Reviewing a helical minibinder against a Veillonella Crp-type protein

A glutamate stood out on one of the target's loops, an acidic side chain between a histidine and a leucine, close to a long and largely hydrophobic helical face. Loop and face together formed much of the binding site on this HTH crp-type domain-containing protein from Veillonella.

The target sequence was: MLIPRYIFTNDFVDLRTLFEAQPHKEIKLKPGEYLWQPDEFVQSINYIDGGLAKTYLVHETGRRKIISYHGMGTIFPGFHELDFKIEQTLVTEAITPMKVWRFSREGFGRLLEEYPKLNRYLLNSYARYINLLLFETAHQEYNSGFVKICNAILLIHNAQTEVGENALFLSQEELSELVGMSRVNLTRHIGRLREEGVIDTARKQIRIRKLDTLMQYCSGETMPM

The starting design, 63 residues long, was: DLEDDEEMAQFLKDILEYYLDADDDDDDGGGRMSEDVRAAMEYILYILTNLQDSLRRLRRRQR

Co-folded model of the target and the binder:
Amino acid sequence: MLIPRYIFTNDFVDLRTLFEAQPHKEIKLKPGEYLWQPDEFVQSINYIDGGLAKTYLVHETGRRKIISYHGMGTIFPGFHELDFKIEQTLVTEAITPMKVWRFSREGFGRLLEEYPKLNRYLLNSYARYINLLLFETAHQEYNSGFVKICNAILLIHNAQTEVGENALFLSQEELSELVGMSRVNLTRHIGRLREEGVIDTARKQIRIRKLDTLMQYCSGETMPM
Amino acid sequence: DLEDDEEMAQFLKDILEYYLDADDDDDDGGGRMSEDVRAAMEYILYILTNLQDSLRRLRRRQR
């Protein structure tokens, strides 16, 4: 069963040599810079060769909702031939220094025709993204705020331990944006976890101290069994 | 192969359409699905439609 992922990495890494050999523009981003300009239609398809970005929506009230993270070995945004209005409201911002290979839509389309195996990689990436969106729907309807936070901490932890990290590089503000709750409510739930000794907090870091206890608070869709 | 890929694209579209249609049919106008999640699902649905059209063109050329 496919566990939801907030952080997408390495889904296309096997195709790195293929992408490197195709016409592209190399782009380097500093933290805080955008993968594409806000309020503009996306005209390119990007292979991320290094670094990490966050994708979020900005509500009219100024609140932000983080949808996903995209790192090394990924294609983002998805391939399409149309201008979508939502692309003007989605923001994809570098969290770290990034190296990106930028392809035109037309060039990427020709690549799909020349290398049909790429279609399966795209479909698998969309399936994983759909699985995340379905998980988010269950969060909004069935999970308490406390469970939402525990799920998010666990899923980020799992992604980071795959790359050898044992601390989550999330501020409490970012975690509130990921789970879609007020900072006040987040702080209360974080306080409970900290008082119970389940986590420790520091600036932009959350460390899990009692993984088994955290997992007991999580909902079933975050578990392999 | 390209036939399996097109079937997968249609399967993913069917999943999204099921959830989007269920949200539309709710008596309170989509009160169960957040506006942000709904927008993301609609976006993926359009991406899949475009990829499906591309796959259909490829299948015709490989006959």
């Amino acid at each position: 069963m496919l566990i939801p992922r907030y952080i997408f990495t390495n889904d296309f890494v096997d195709l790195r040599t293929l992408f490197e050999a195709q016409p592209h523009k190399e782009i380097k981003l500093k933290p805080g810079e955008y993968l594409w300009q806000p309020d503009e239609f996306v005209q390119s398809i990007n292979y991320i060769d290094g670094g990490l970005a966050k994708t979020y929506l900005v509500h009219e009230t100024g609140r932000r909702k983080i949808i996903s993270y995209h790192g090394m070995g990924t294609i983002f945004p998805g391939f399409h031939e149309l201008d979508f209005k939502i692309e003007q409201t989605l923001v994809t911002e570098a969290i770290t220094p990034m190296k990106v290979w930028r392809f035109s839509r037309e060039g990427f389309g020709r690549l799909l025709e020349e290398y049909p195996k790429l279609n399966r990689y795209l479909l698998n990436s969309y399936a994983r993204y759909i699985n995340l969106l379905l998980f988010e729907t269950a969060h909004q309807e069935y999970n308490s705020g406390f469970v939402k936070i525990c799920n998010a901490i666990l899923l980020i932890h799992n992604a980071q331990t795959e790359v050898g990290e044992n601390a989550l590089f999330l501020s409490q503000e970012e975690l509130s944006e990921l789970v879609g709750m007020s900072r006040v409510n987040l702080t209360r739930h974080i306080g409970r976890l900290r008082e119970e000794g389940v986590i420790d907090t520091a600036r932009k870091q959350i460390r899990i101290r009692k993984l088994d206890t955290l997992m007991q608070y999580c909902s079933g869709e975050t578990m392999p069994m | 192969d390209l036939e399996d890929d097109e079937e997968m694209a249609q399967f993913l579209k069917d999943i999204l359409e099921y959830y989007l249609d269920a949200d539309d049919d709710d008596d309170d106008g989509g009160g169960r699905m957040s506006e942000d999640v709904r927008a993301a699902m609609e976006y993926i649905l359009y991406i899949l439609t475009n990829l499906q059209d591309s796959l259909r063109r490829l299948r015709r050329r490989q006959r």

Every structure and every effect on binding described here was computed by a predictive model, and none was measured. The binder's first helix lay along the target from Arg120 to Leu134. Its second helix ran from the target's Leu57 and Leu133, past the loop carrying that glutamate, Glu81, to Glu113. Each round changed the best design so far, the incumbent, and was judged against it.

Round one put phenylalanine in place of Met8 and serine in place of Leu12, both on the binder's first helix. Met8 had rested against the target's Arg120, Leu123 and Asn124, and Leu12 against Ala127 and Ile130. The predicted interface was far poorer than the incumbent's, and the model could not place the variant reliably. A small polar serine would plausibly have left a hydrophobic patch uncovered, but the two changes could not be separated.

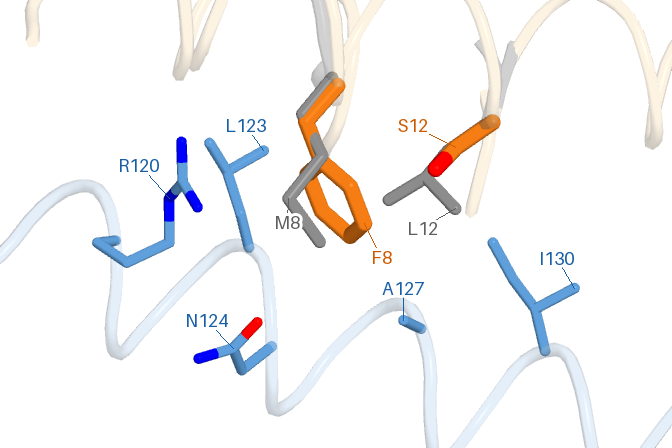
Phenylalanine in place of Met8 and serine in place of Leu12, laid onto the earlier pose near the target's Arg120, Leu123, Asn124, Ala127 and Ile130, with old side chains gray, new ones orange and target residues blue. Throughout, dashed lines are the polar contacts of just the one model drawn; the description keeps to bonds found in a majority of the models.

Round two tried phenylalanine in place of Met41, a residue of the binder's second helix that had lain against the target's Leu133 and Leu134. With this change the target was predicted to be held more weakly. No trustworthy pose emerged. Both side chains are hydrophobic, so shape was the likelier problem: methionine can bend to fit between neighbors where a rigid ring may not.

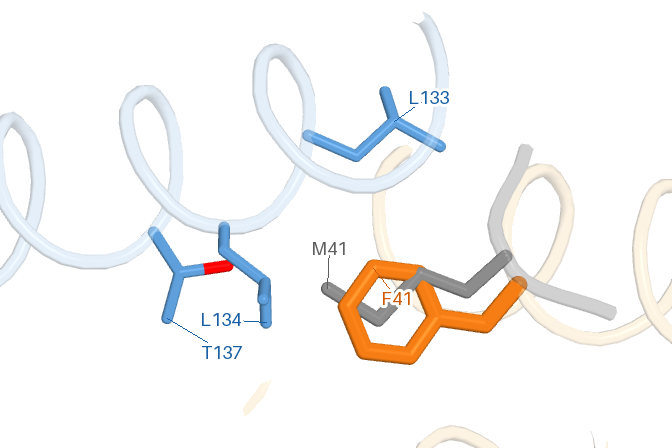
Phenylalanine in place of Met41, with the target's Leu133, Leu134 and Thr137.

Round three introduced leucine in place of Ala9, on the first helix, and tyrosine in place of Arg32, in the binder's connecting loop. Ala9 had only grazed the target's Leu123, and Arg32 had brushed Gln140 and Glu141. In silico the pair looked like a large downgrade. The variant's placement was uncertain, and the faint original contacts did not explain so great a loss.

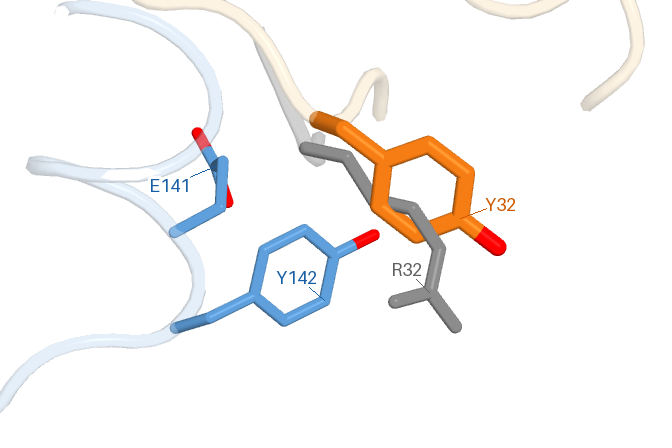
Tyrosine in place of Arg32, with the target's Glu141 and Tyr142.

Round four combined isoleucine in place of Met41 with phenylalanine in place of Leu55, both on the second helix. Met41 had covered the target's Leu133 and Leu134, while Leu55 had touched Asn119. Relative to the incumbent, the variant was modelled as a much poorer binder, again without a dependable pose. Isoleucine branches next to the backbone and, like phenylalanine, is less pliable than methionine. That fitted a need for flexibility at position 41, although the ring at 55 could have been responsible instead.

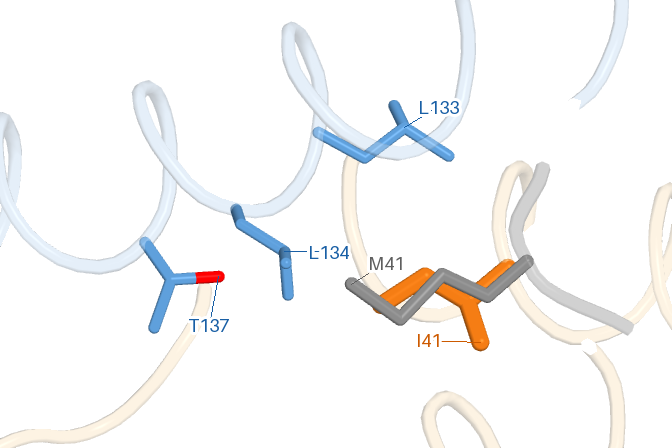
Isoleucine in place of Met41, with the target's Leu133, Leu134 and Thr137.

Round five placed phenylalanine in place of Ser54, which had sat on the second helix without any consistent target contact. The computed outcome was a large gain, and the variant became the incumbent. The ring nestled against the target's Phe79, Gly109, Leu112 and Glu113. Nearby, the binder's Asn50 gained a hydrogen bond to the backbone of Glu81, while its Leu51 lost touch with Leu122. The ring probably filled a mostly nonpolar hollow that serine was too small to reach, with the target's glycine leaving room for it.

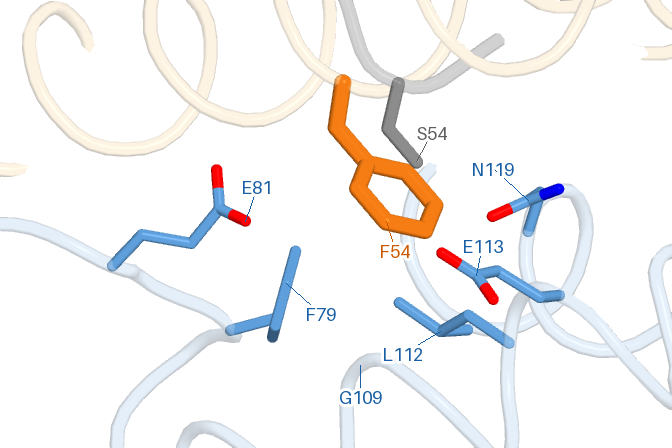
Phenylalanine in place of Ser54, with the target's Phe79, Glu81, Gly109, Leu112, Glu113 and Asn119.

Round six used tyrosine in place of both Ala9 and Asp36. Ala9 had been just within reach of the target's Leu123, and Asp36, early in the second helix, had met Leu57 and Lys65 on the target's strands. The pair was predicted to leave a poorer binder. Tyr9 contacted Asn119 and Leu123 and hydrogen-bonded to the former, and Tyr36 added His59 to the aspartate's partners. However, the binder's Ile47, Asn50 and Leu51 came away from Gly78, His80 and Leu123, respectively. The added bulk may have shifted the binder, or removing an acid near the target's lysine may have been costly.

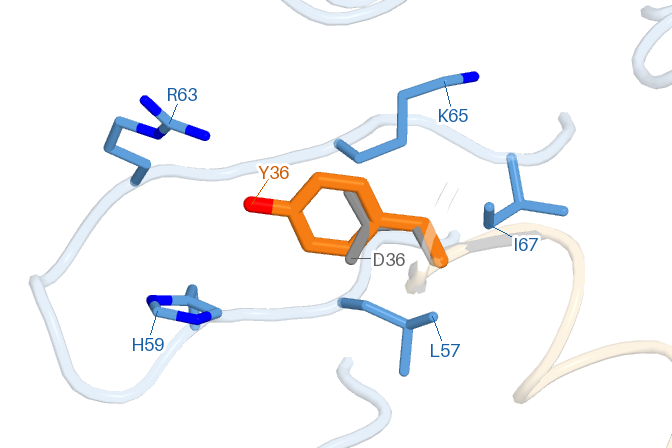
Tyrosine in place of Asp36, with the target's Leu57, His59, Arg63, Lys65 and Ile67.

Round seven brought tyrosine in place of Met8 and methionine in place of Ala39. In the incumbent, Met8 had leaned on the target's Arg120 and Leu123, and Ala39, on the second helix, had scarcely reached Leu57 and Ile86. The predicted interface was better, and both changes were carried forward. Tyr8 kept the old contacts and hydrogen-bonded to Asn124, Met39 settled against Leu57, and the binder's Leu12 picked up Leu123. Either a new polar bond or extra hydrophobic cover could have accounted for the gain. Since a ring was accommodated at position 8, serine at 12 became the stronger suspect for round one, though that phenylalanine had lacked tyrosine's hydroxyl.

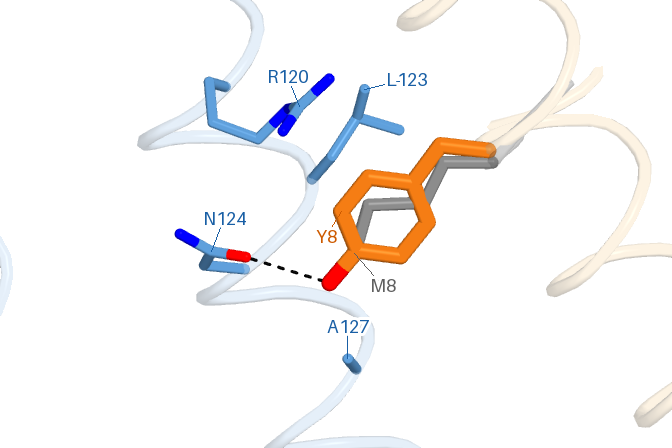
Tyrosine in place of Met8, with the target's Arg120, Leu123, Asn124 and Ala127.

Round eight tested isoleucine in place of Leu58, which had touched the target's Glu113 near the end of the second helix. The target was expected to be held about equally tightly, so the incumbent stayed. Isoleucine made the same contact, suggesting that this peripheral position cared little about side-chain shape.

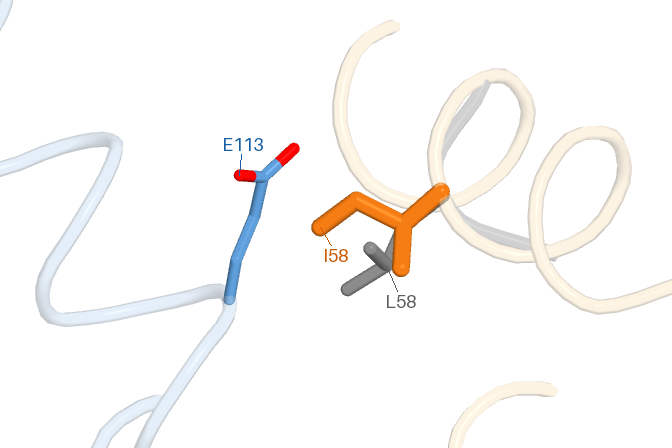
Isoleucine in place of Leu58, with the target's Glu113.

Round nine set leucine in place of Arg57, the second-helix residue that had formed a salt bridge with the target's Glu81. In the model this looked like a severe downgrade. Leucine found no lasting partner on the target, and the binder's Asn50 lost a hydrogen bond to Glu81, although its Leu51 gained contact with Tyr126. The likely cause was that a short, neutral side chain could neither reach the glutamate nor balance its charge.

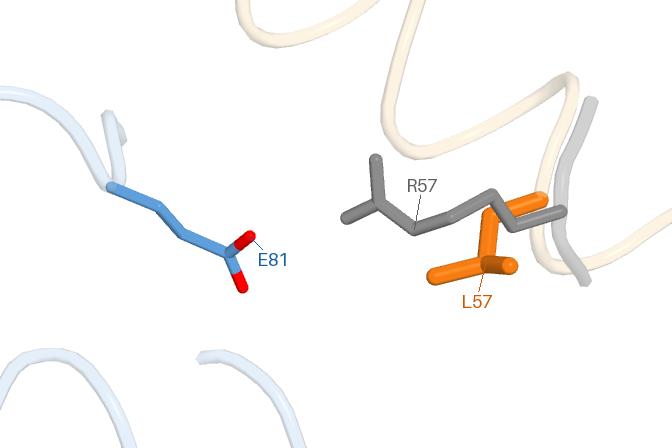
Leucine in place of Arg57, with the target's Glu81.

Round ten put tyrosine in place of Asp4 and of Arg61, at opposite ends of the binder. Asp4 had made only glancing contact with the target's Arg120, while Arg61 had been salt-bridged to Glu113. Compared with the incumbent, the result was a far poorer predicted binder. Tyr4 reached Leu123, but Tyr61 hardly met Glu113. The binder's Tyr43 also parted from Glu87, and its Leu12 from Leu123. The broken salt bridge was a plausible cause, though neither change was tried alone.

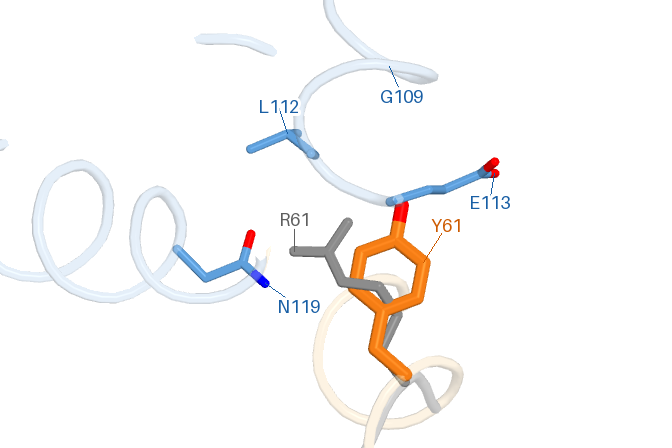
Tyrosine in place of Arg61, with the old binder laid onto the new pose beside the target's Gly109, Leu112, Glu113 and Asn119.

Round eleven tried methionine in place of Arg57, the binder's ionic partner for the target's Glu81. The computed outcome was a loss. Methionine merely skimmed Glu113, and the binder's Asn50 gave up both a hydrogen bond and its packing with Glu81. This longer, flexible chain cost less than leucine had, but both neutral replacements fell short, which pointed to arginine's charge and hydrogen bonding as what mattered.

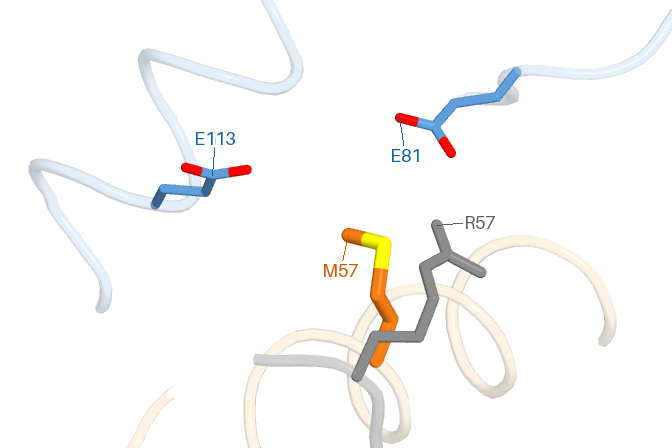
Methionine in place of Arg57, with the target's Glu81 and Glu113.

Round twelve paired arginine in place of Tyr19, on the first helix, with methionine in place of Ile47, on the second. Tyr19 had lain on the target's Leu134, and Ile47 on Gly78 and Tyr126. The prediction left binding essentially unchanged, and neither change was kept. Arg19 still met Leu134, presumably through its aliphatic stem, and Met47 added His80 to the old contacts. The binder gained hydrogen bonds to the target's Tyr142 and Leu82 backbone but lost those from Tyr43 to Glu87 and from Asn50 to Glu81. These shifts may simply have cancelled.

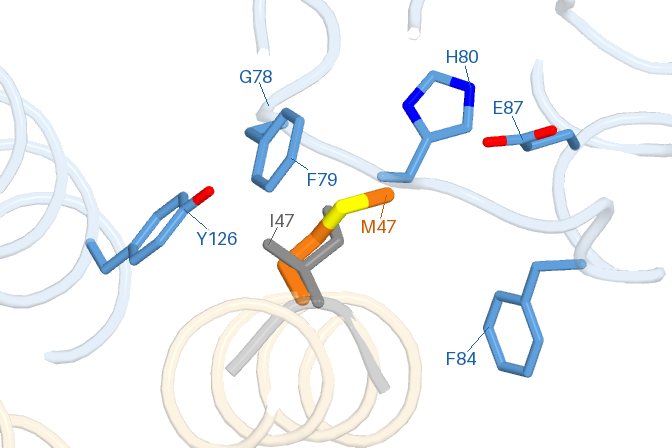
Methionine in place of Ile47, with the target's Gly78, Phe79, His80, Phe84, Glu87 and Tyr126.

Round thirteen introduced aspartate in place of Asn50 and glutamate in place of Leu58. Asn50 had sat against the target's His80 and Glu81, hydrogen-bonding to the latter's side chain and backbone, and Leu58 had touched Glu113. The predicted interface was about equal to the incumbent's, which was retained. Asp50 accepted hydrogen bonds from the backbone of Glu81 and Leu82, but lay near Glu81's like charge, as Glu58 did near Glu113. Backbone amides suit a carboxylate, and this may have offset the repulsion.

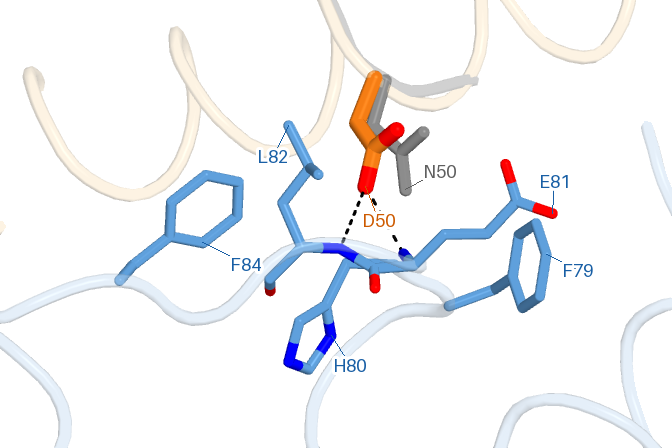
Aspartate in place of Asn50, with the target's Phe79, His80, Glu81, Leu82 and Phe84.

Round fourteen joined arginine in place of Tyr19 to aspartate in place of Asn50. The original residues had engaged the target's Leu134 and its His80 and Glu81, respectively. The target was again expected to be held about as tightly, and the incumbent stood. Arg19 touched Leu134 and Thr137, while Asp50 repeated its backbone bonds and also met Phe84. Each change had now appeared in two neutral pairings, suggesting that both were tolerated without adding much.

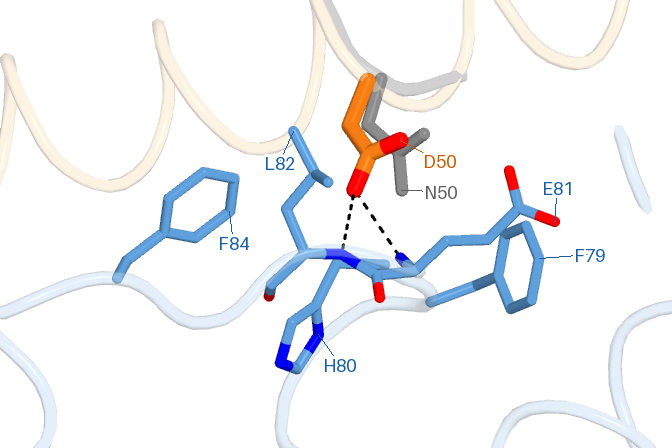
Aspartate in place of Asn50, shown with the target's loop residues Phe79, His80, Glu81, Leu82 and Phe84.

Round fifteen tested phenylalanine in place of Tyr43. This second-helix tyrosine had lain among the target's Phe84, Ile86, Glu87 and Leu90 and hydrogen-bonded to Glu87. In silico the change looked like a downgrade. Phenylalanine kept Ile86 and Leu90 and gained Phe76, but left Phe84 and Glu87, and the binder's Asn50 lost packing and a hydrogen bond with Glu81. The hydroxyl probably helped orient the ring. Its bond had vanished without net cost in round twelve, so the altered packing may have mattered as much.

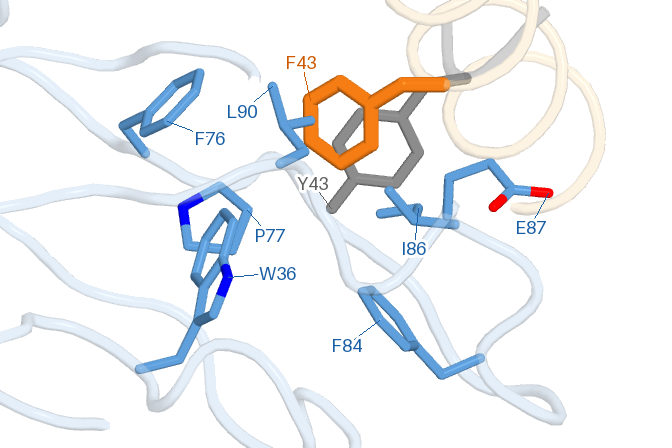
Phenylalanine in place of Tyr43, with the target's Trp36, Phe76, Pro77, Phe84, Ile86, Glu87 and Leu90.

The best design overall was the incumbent from round seven, with tyrosine in place of Met8, methionine in place of Ala39 and phenylalanine in place of Ser54. Its interface was confidently modelled, and it was predicted to bind far better than the start.

Its sequence was: DLEDDEEYAQFLKDILEYYLDADDDDDDGGGRMSEDVRMAMEYILYILTNLQDFLRRLRRRQR

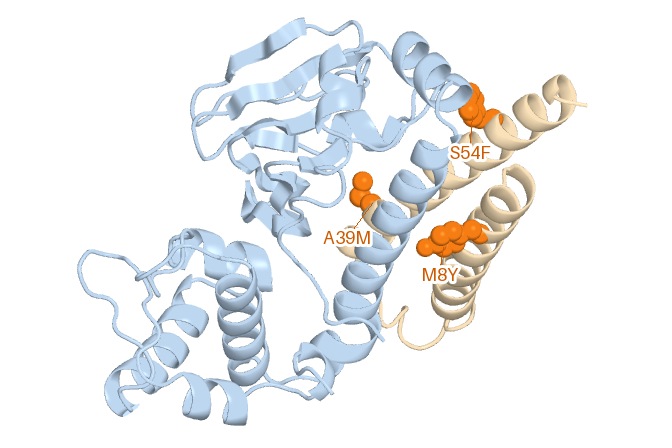
The whole final complex, with the target pale blue, the binder pale orange and the side chains that differ from the start as orange spheres.

The predictions favored a hydrophobic core with specific polar partners around it. The clearest preferences on the binder were phenylalanine at 54, filling the hollow by the target's Phe79, Gly109 and Leu112, and arginine at 57, facing Glu81. They also favored tyrosine at 43 beside Glu87 and flexible methionine at 41 against Leu133 and Leu134. Tyrosine at 8 and methionine at 39 helped as a pair. Leucine at 12 over Ile130 and arginine at 61 opposite Glu113 looked worth keeping, though the evidence came only from paired changes. Binder positions 19, 47, 50 and 58 tolerated the alternatives tried. The predictions argued against neutral residues at 57, stiffer side chains at 41 and removal of the hydroxyl at 43, and, less certainly, against added bulk at marginal positions such as 4, 9, 32 and 36.